Side-chain swaps in a nanobody designed against an Actinomycetes ATP-binding protein

A loop proline, flanked by both hydrophobic and acidic side chains, marks the site that this nanobody covers on its target, an ATP-binding protein from Actinomycetes. All structures and binding outcomes here are computed, and none comes from an experiment.

Target sequence: MRASAAYDGSESIGEARAVASDFLARVHAESGAAVGPDLGLVLPLVVSELVTNVRKYAPGPYMLELELVHDGLEVSVWDSDPALPAVREHDPTRIGGHGLEIVTAVATSLRMRRESVGKRLTATLPLR

Starting nanobody: QVQLQESGGGLVQPGGSLRLSCAASGSTSSIKMEGWYRQPPGKQREWVATIKTSGKPIYADSVKGRFAISRDNAKNTVYLQMNDLKPEDTAVYYCNAIEISRWSWGQGTQVTVSS

This is the structural model for those sequences.
């Protein structure tokens, strides 16, 4: 199960959250009660932080991808800027840092890969 | 399965103008947006301009006010009108099409701005 959307940056972040909400509704309908109660909060948060990061730092088009995998939910953003974000160790009690710190705190993993054009960031979320 | 073919590159003096064309063929109904990227000598490919099928065009800051992207839907062709060209606009220009889950590229056309 997969959903994708391409953006030029003129759209509201709410459009990306709507794609995430619709995808989660499909997952719930097909998987029944396998979806945990926190995912309805965590998934829109992760989407918002990844999209906000792209809009701040990666001029040009970007693409949101959501995919159900055997043990989780993958959230990917592919953008037009090849510069990889700095990844630092953070004090989990400190608030007000970077949006990617929030993603790493709530996701099972955050992967980053430079593409032939731009880069791809992929967060994996537990399904329950 | 979108194929893209650029044309219109060449040598032009500073302050001059050039129009690039990009013809799309194949499964073109899946295209969400089209645009141009460029690769200056010794640099990575950078975004220039993008147009949605029915949306307002957007531009990189370095070309705003000088470049204009447009589309002829009947010909499945996207154009980049480049005005007031500067030596730093020298690059290979690549046409791009963005589908739902895929980016497609042309082979590139050379633009050289030189006295």
């Amino acid at each position: 199960m997969r959903a994708s959307a391409a953006y030029d940056g003129s759209e509201s972040i709410g459009e990306a959250r709507a794609v995430a909400s619709d995808f989660l509704a499909r997952v719930h309908a097909e998987s029944g009660a396998a979806v945990g109660p926190d995912l309805g909060l965590v998934l829109p948060l992760v989407v918002s932080e990844l999209v906000t990061n792209v809009r701040k730092y990666a001029p040009g088009p970007y693409m949101l991808e959501l995919e159900l995998v055997h043990d989780g939910l993958e959230v990917s953003v592919w953008d037009s800027d090849p510069a990889l974000p700095a990844v630092r160790e953070h004090d989990p009690t400190r608030i007000g840092g970077h949006g990617l710190e929030i993603v790493t705190a709530v996701a099972t993993s955050l992967r980053m890969r430079r593409e032939s054009v731009g880069k791809r960031l992929t967060a994996t979320l537990p399904l329950r | 399965q979108v194929q893209l073919q650029e044309s219109g590159g060449g040598l032009v003096q500073p302050g001059g103008s050039l129009r690039l064309s990009c013809a799309a063929s194949g499964s073109t109904s899946s295209i969400k947006m089209e645009g141009w990227y460029r690769q200056p000598p010794g640099k990575q490919r950078e975004w220039v301009a993008t147009i949605k099928t029915s949306g307002k065009p957007i531009y990189a800051d370095s070309v705003k006010g000088r470049f204009a992207i447009s589309r002829d839907n009947a010909k499945n062709t996207v154009y980049l009108q480049m005005n007031d060209l500067k030596p730093e606009d020298t690059a290979v220009y690549y046409c791009n099409a963005i589908e739902i889950s895929r980016w497609s590229w042309g082979q590139g056309t050379q633009v050289t701005v030189s006295s």

Residues are numbered sequentially along each chain, not by an antibody scheme. The proline is target Pro61, which binder Met33, Trp47, Thr50 and Ile98 surround in the starting model. Each candidate is built on and compared with the current lead, initially the starting nanobody.

(1) S101D is predicted to bind more tightly and becomes the current lead. In CDR3, Ser101 only grazes target Ser4, Met63 and Glu65, and Asp101 does the same. These contacts do not explain the gain, particularly as the new carboxylate lies near an acidic target residue.

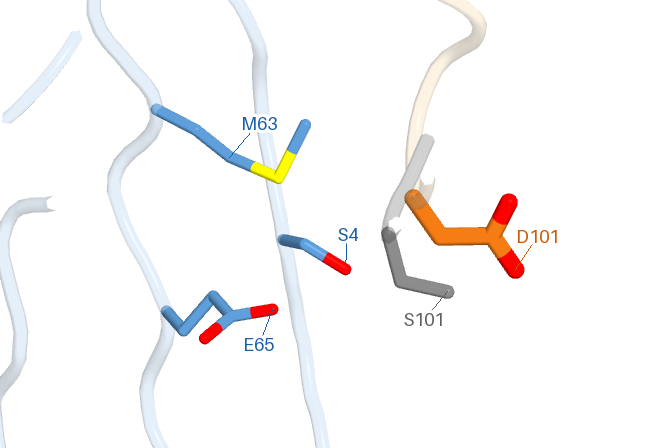
S101D beside target Ser4, Met63 and Glu65, with the old side chain gray, the new one orange and target residues blue. Each close-up shows one of several predicted models, with close polar atoms joined by dashes; a bond that most other predictions lack is treated as absent in the text.

(2) K32L+I100P lowers predicted affinity and is set aside. In CDR1, Lys32 has no stable target contact, whereas Leu32 brushes target Ala6. In CDR3, Pro100 replaces the glancing contacts of Ile100 with a backbone hydrogen bond to target Ser4. Meanwhile, framework Tyr37 loses its hydrogen bond to target Ser80 and its packing against Val117. Those losses may outweigh the new bond, but this candidate alone cannot assign them to either swap.

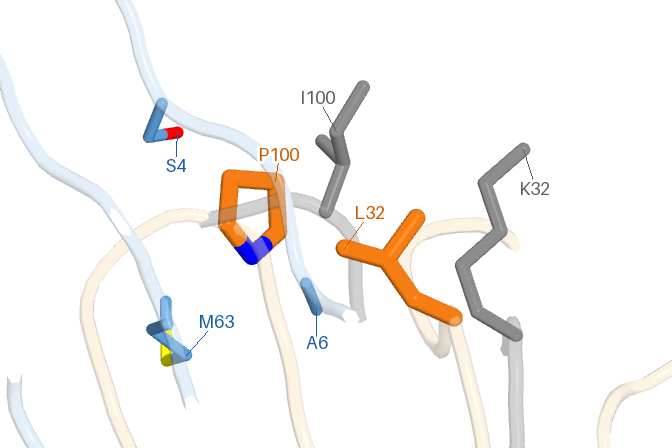
K32L+I100P with target Ser4, Ala6 and Met63.

(3) With I98E, predicted affinity is far lower. Ile98 in CDR3 rests against target Pro61, and with glutamate there the nanobody cannot be placed reliably on the target. A likely reason is the cost of stripping water from a carboxylate beside a nonpolar ring that offers it no hydrogen bond.

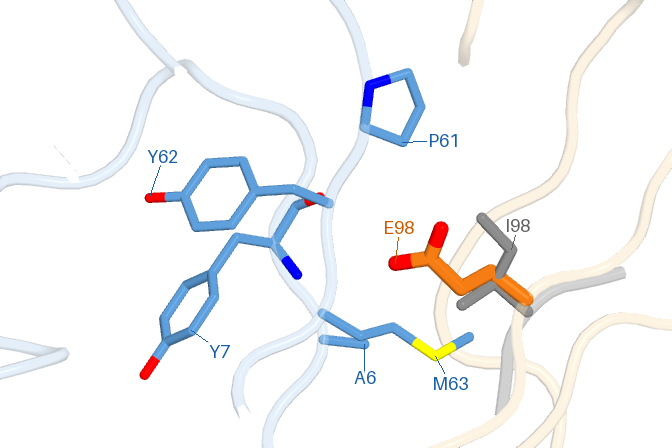
I98E with target Ala6, Tyr7, Pro61, Tyr62 and Met63.

(4) The I58P candidate is predicted to bind much more weakly. This CDR2 position lies against target Asp8 before and after the swap, but contacts shift elsewhere. Binder Thr50 moves from target Pro61 to Asp8, binder Trp103 picks up target Asp79, and framework Tyr37 and Arg45 both leave target Val117. Proline restricts the backbone and lacks an amide hydrogen, so it may distort this segment enough to reseat the nanobody.

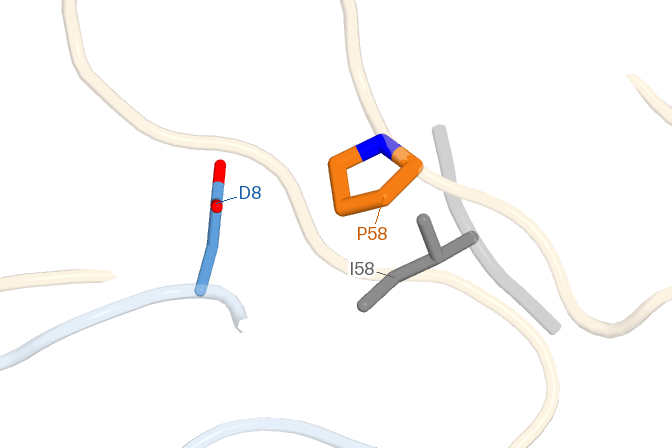
I58P next to target Asp8.

(5) R102I sharply lowers predicted affinity. Arg102 in CDR3 only skims target Met63, and Ile102 makes no lasting contact. So small a change in contacts does not account for so large a loss. The arginine might help shape the loop or keep it solvated.

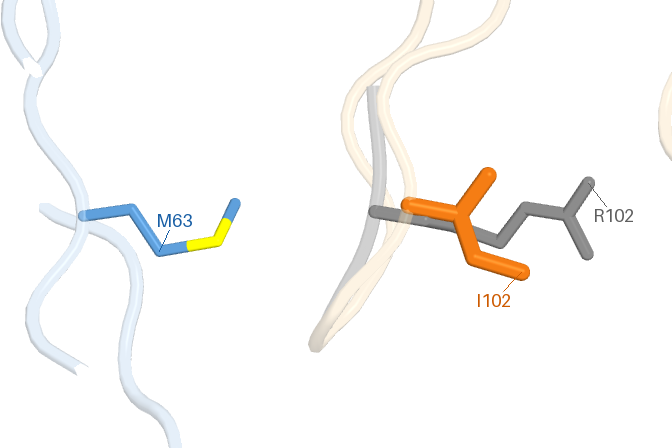
R102I next to target Met63.

(6) For M33L+K52G, predicted binding is far weaker. Met33 in CDR1 nestles among target Ala6, Tyr7, Asp8 and Pro61, while Lys52 in CDR2 forms salt bridges with target Asp8 and Glu11. The altered nanobody has no dependable modelled placement. Branched leucine may fit less well than flexible methionine, and glycine removes a charge that complements the acidic loop, but the two effects cannot be separated.

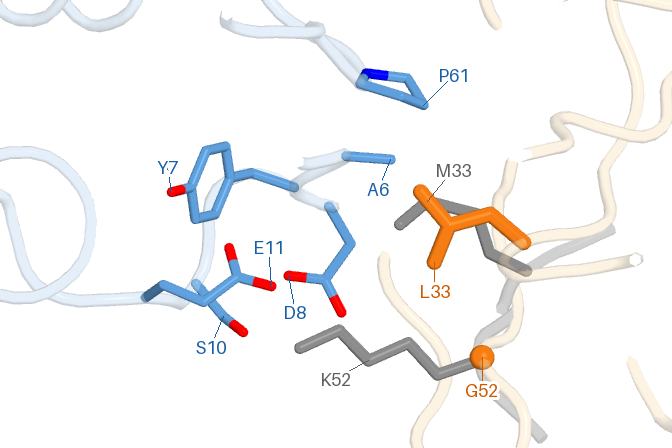
M33L+K52G with target Ala6, Tyr7, Asp8, Ser10, Glu11 and Pro61.

(7) W103N is predicted to bind far more weakly, so the current lead still carries only S101D. Trp103 in CDR3 lies against target Met63 and Trp78, and with asparagine the arrangement of the complex becomes uncertain. A short polar amide is probably a poor cover for this hydrophobic patch on the target's strands.

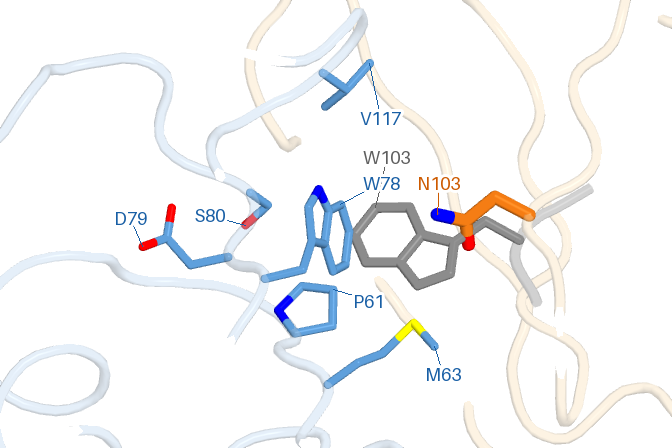
W103N with target Pro61, Met63, Trp78, Asp79, Ser80 and Val117.

(8) I100P alone raises predicted affinity and joins S101D in the current lead. Ile100 makes only marginal contact with target Ser4, Ala5, Ala6 and Met63, whereas Pro100 forms a backbone hydrogen bond to Ser4. The ring may hold CDR3 in a shape suited to that strand. Binder Tyr37 keeps its contacts this time, and the comparison points to K32L as the liability in candidate 2, at least alongside Pro100.

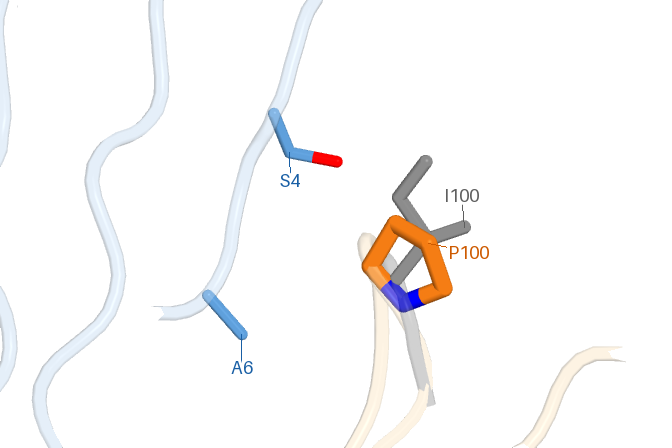
I100P with target Ser4 and Ala6.

(9) P100G gives much lower predicted affinity. Gly100 retains the backbone hydrogen bond to target Ser4, yet binder Met33 no longer rests on target Pro61, nor binder Tyr37 on target Ser80. The bond alone therefore seems insufficient. Proline's stiffness probably matters too, and glycine, the most flexible residue, gives it up.

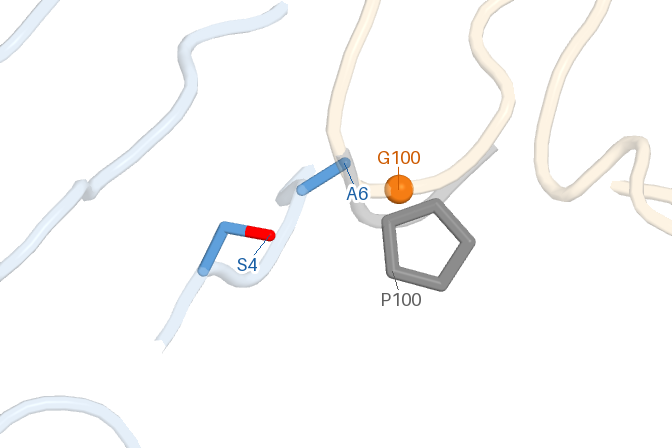
P100G with target Ser4 and Ala6.

(10) T28V+I58T is predicted to bind more weakly. Position 28 in CDR1 has no consistent target contact with either side chain. At position 58, threonine only brushes target Asp8, where isoleucine sits snugly. Binder Lys56 gains a hydrogen bond to target Ser10, while binder Met33 loses target Pro61. Looser packing is a plausible cause, although neither swap is tested alone.

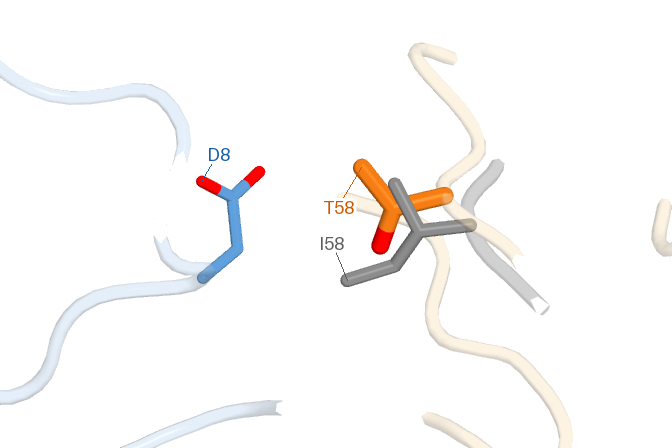
I58T next to target Asp8.

(11) Predicted affinity falls with T50V+D101E. In CDR2, Val50 meets target Pro61 as the similarly shaped Thr50 does. Glu101 keeps the faint contacts of Asp101 with target Ser4 and Met63 and just reaches Arg2. The contacts offer no clear explanation, and either swap could be responsible.

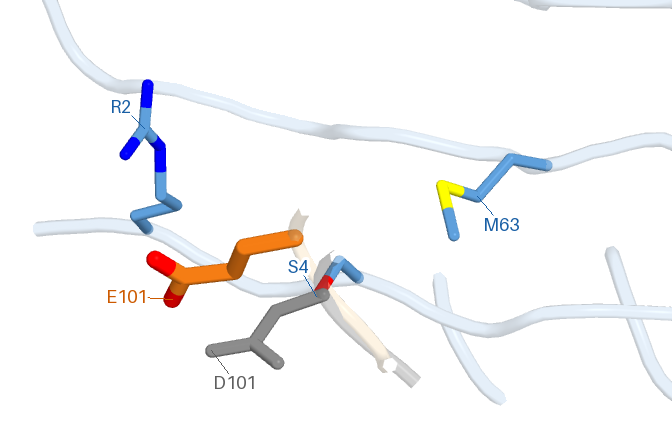
D101E with target Arg2, Ser4 and Met63.

(12) M33Y weakens predicted binding. Tyr33 keeps methionine's contacts with target Ala6, Tyr7 and Asp8 but loses Pro61, and it forms hydrogen bonds to Glu11 and the backbone of Asp8. Binder Lys32 also gains a hydrogen bond to the backbone of target Ala6. However, binder Lys52 loses its packing against target Asp8 and its salt bridge with Glu11. The bulky phenol appears to compete with that lysine, and the added hydrogen bonds may not repay what they displace.

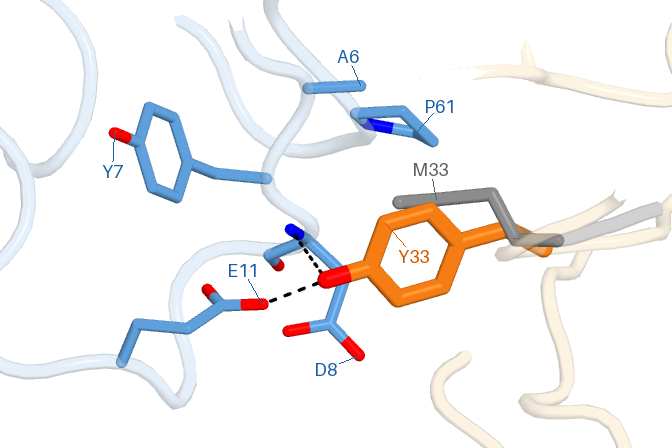
M33Y with target Ala6, Tyr7, Asp8, Glu11 and Pro61.

(13) I58K+W103M is predicted to bind more tightly, and both swaps enter the current lead. Lys58 lies against target Asp8 as isoleucine does. Its positive charge may suit the acidic loop, though it shows no salt bridge. Met103 gives up tryptophan's contact with target Pro61 but still covers Met63 and Trp78. Taken with W103N, this suggests that the patch needs a hydrophobic partner, not necessarily an aromatic one. The gain cannot be credited to either swap individually.

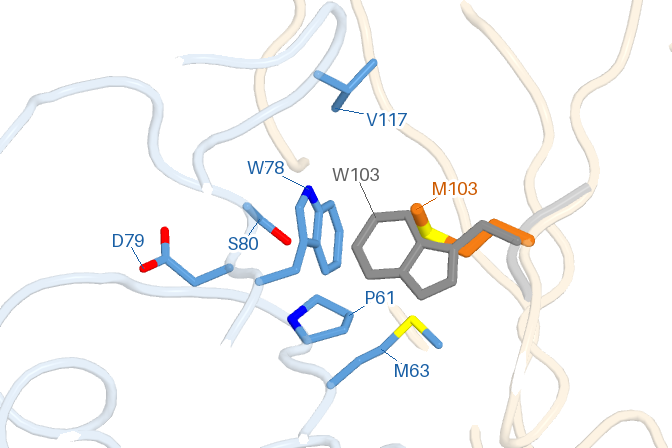
W103M with target Pro61, Met63, Trp78, Asp79, Ser80 and Val117.

(14) With P100F, the nanobody is predicted to bind more weakly. Phe100 lacks proline's backbone hydrogen bond to target Ser4 and only grazes Ser4 and Met63. Binder Tyr37 also loses its hydrogen bond to target Ser80. As with isoleucine, hydrophobic bulk seems a poor substitute for a constrained backbone here.

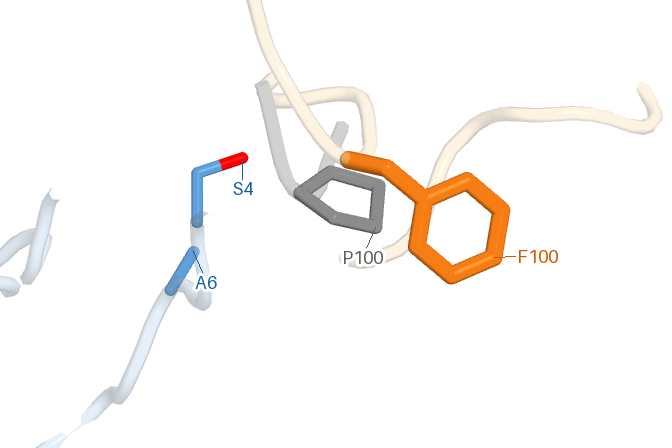
P100F with target Ser4 and Ala6.

(15) E99F+D101S leaves predicted affinity essentially unchanged, and the current lead stands. In CDR3, Phe99 skims target Ala6 and Met63 just as Glu99 does, and Ser101 keeps aspartate's light contacts with target Ser4, Met63 and Glu65. This candidate undoes the first swap without evident cost. Phe99 may compensate, or Asp101 may matter less in this background.

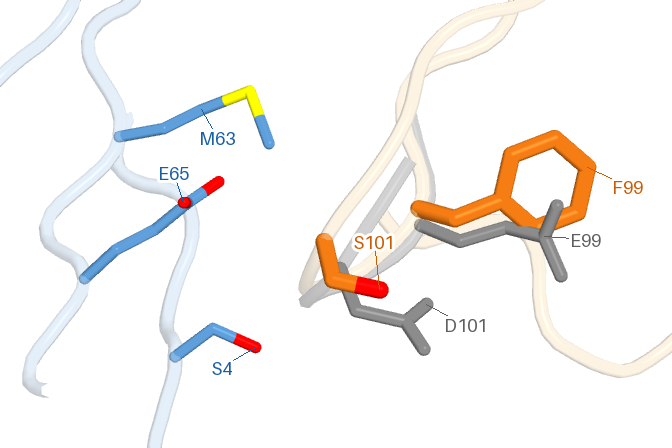
E99F+D101S with target Ser4, Met63 and Glu65.

The best design overall is candidate 13, which carries I58K+I100P+S101D+W103M. It is predicted to bind far more tightly than the starting nanobody, and its interface is modelled with confidence.

Final nanobody: QVQLQESGGGLVQPGGSLRLSCAASGSTSSIKMEGWYRQPPGKQREWVATIKTSGKPKYADSVKGRFAISRDNAKNTVYLQMNDLKPEDTAVYYCNAIEPDRMSWGQGTQVTVSS

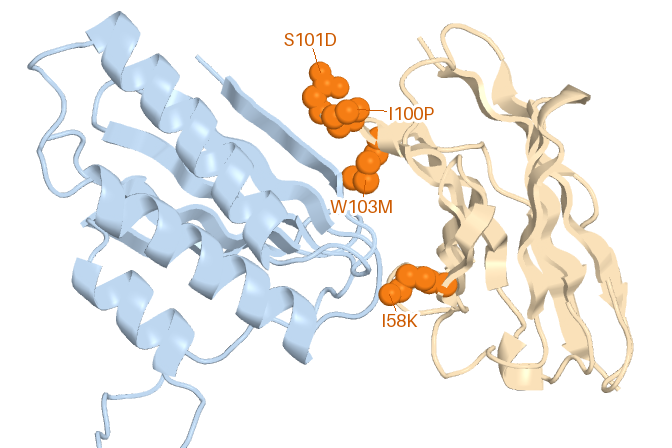
The whole final complex, with the target pale blue, the binder pale orange and side chains that differ from the start as orange spheres.

The predictions favor a binder that covers target Pro61 and the neighboring Met63 and Trp78 with largely nonpolar side chains: methionine at 33, isoleucine at 98 and a sizeable hydrophobic residue at 103, supported by Trp47 and Thr50. Facing target Asp8 and Glu11, they favor positive charge, with Lys52 forming the salt bridges and Lys58 lying alongside. At binder position 100 they favor proline, which combines a restrained backbone with a hydrogen bond to target Ser4. Framework Tyr37, Gln44, Arg45 and Trp105, none of them varied, complete the interface at target Ser80, Pro82 and Val117. Binder Arg102 is worth keeping despite its slight contact, while the case for Asp101 is less settled.

The same predictions argue against a carboxylate at binder position 98, a small polar residue at 103, proline at 58, glycine or phenylalanine at 100, tyrosine at 33 and, alongside Pro100, leucine at 32. They also disfavor new hydrogen bonds that come at the expense of the existing contacts of binder Met33, Tyr37 or Lys52.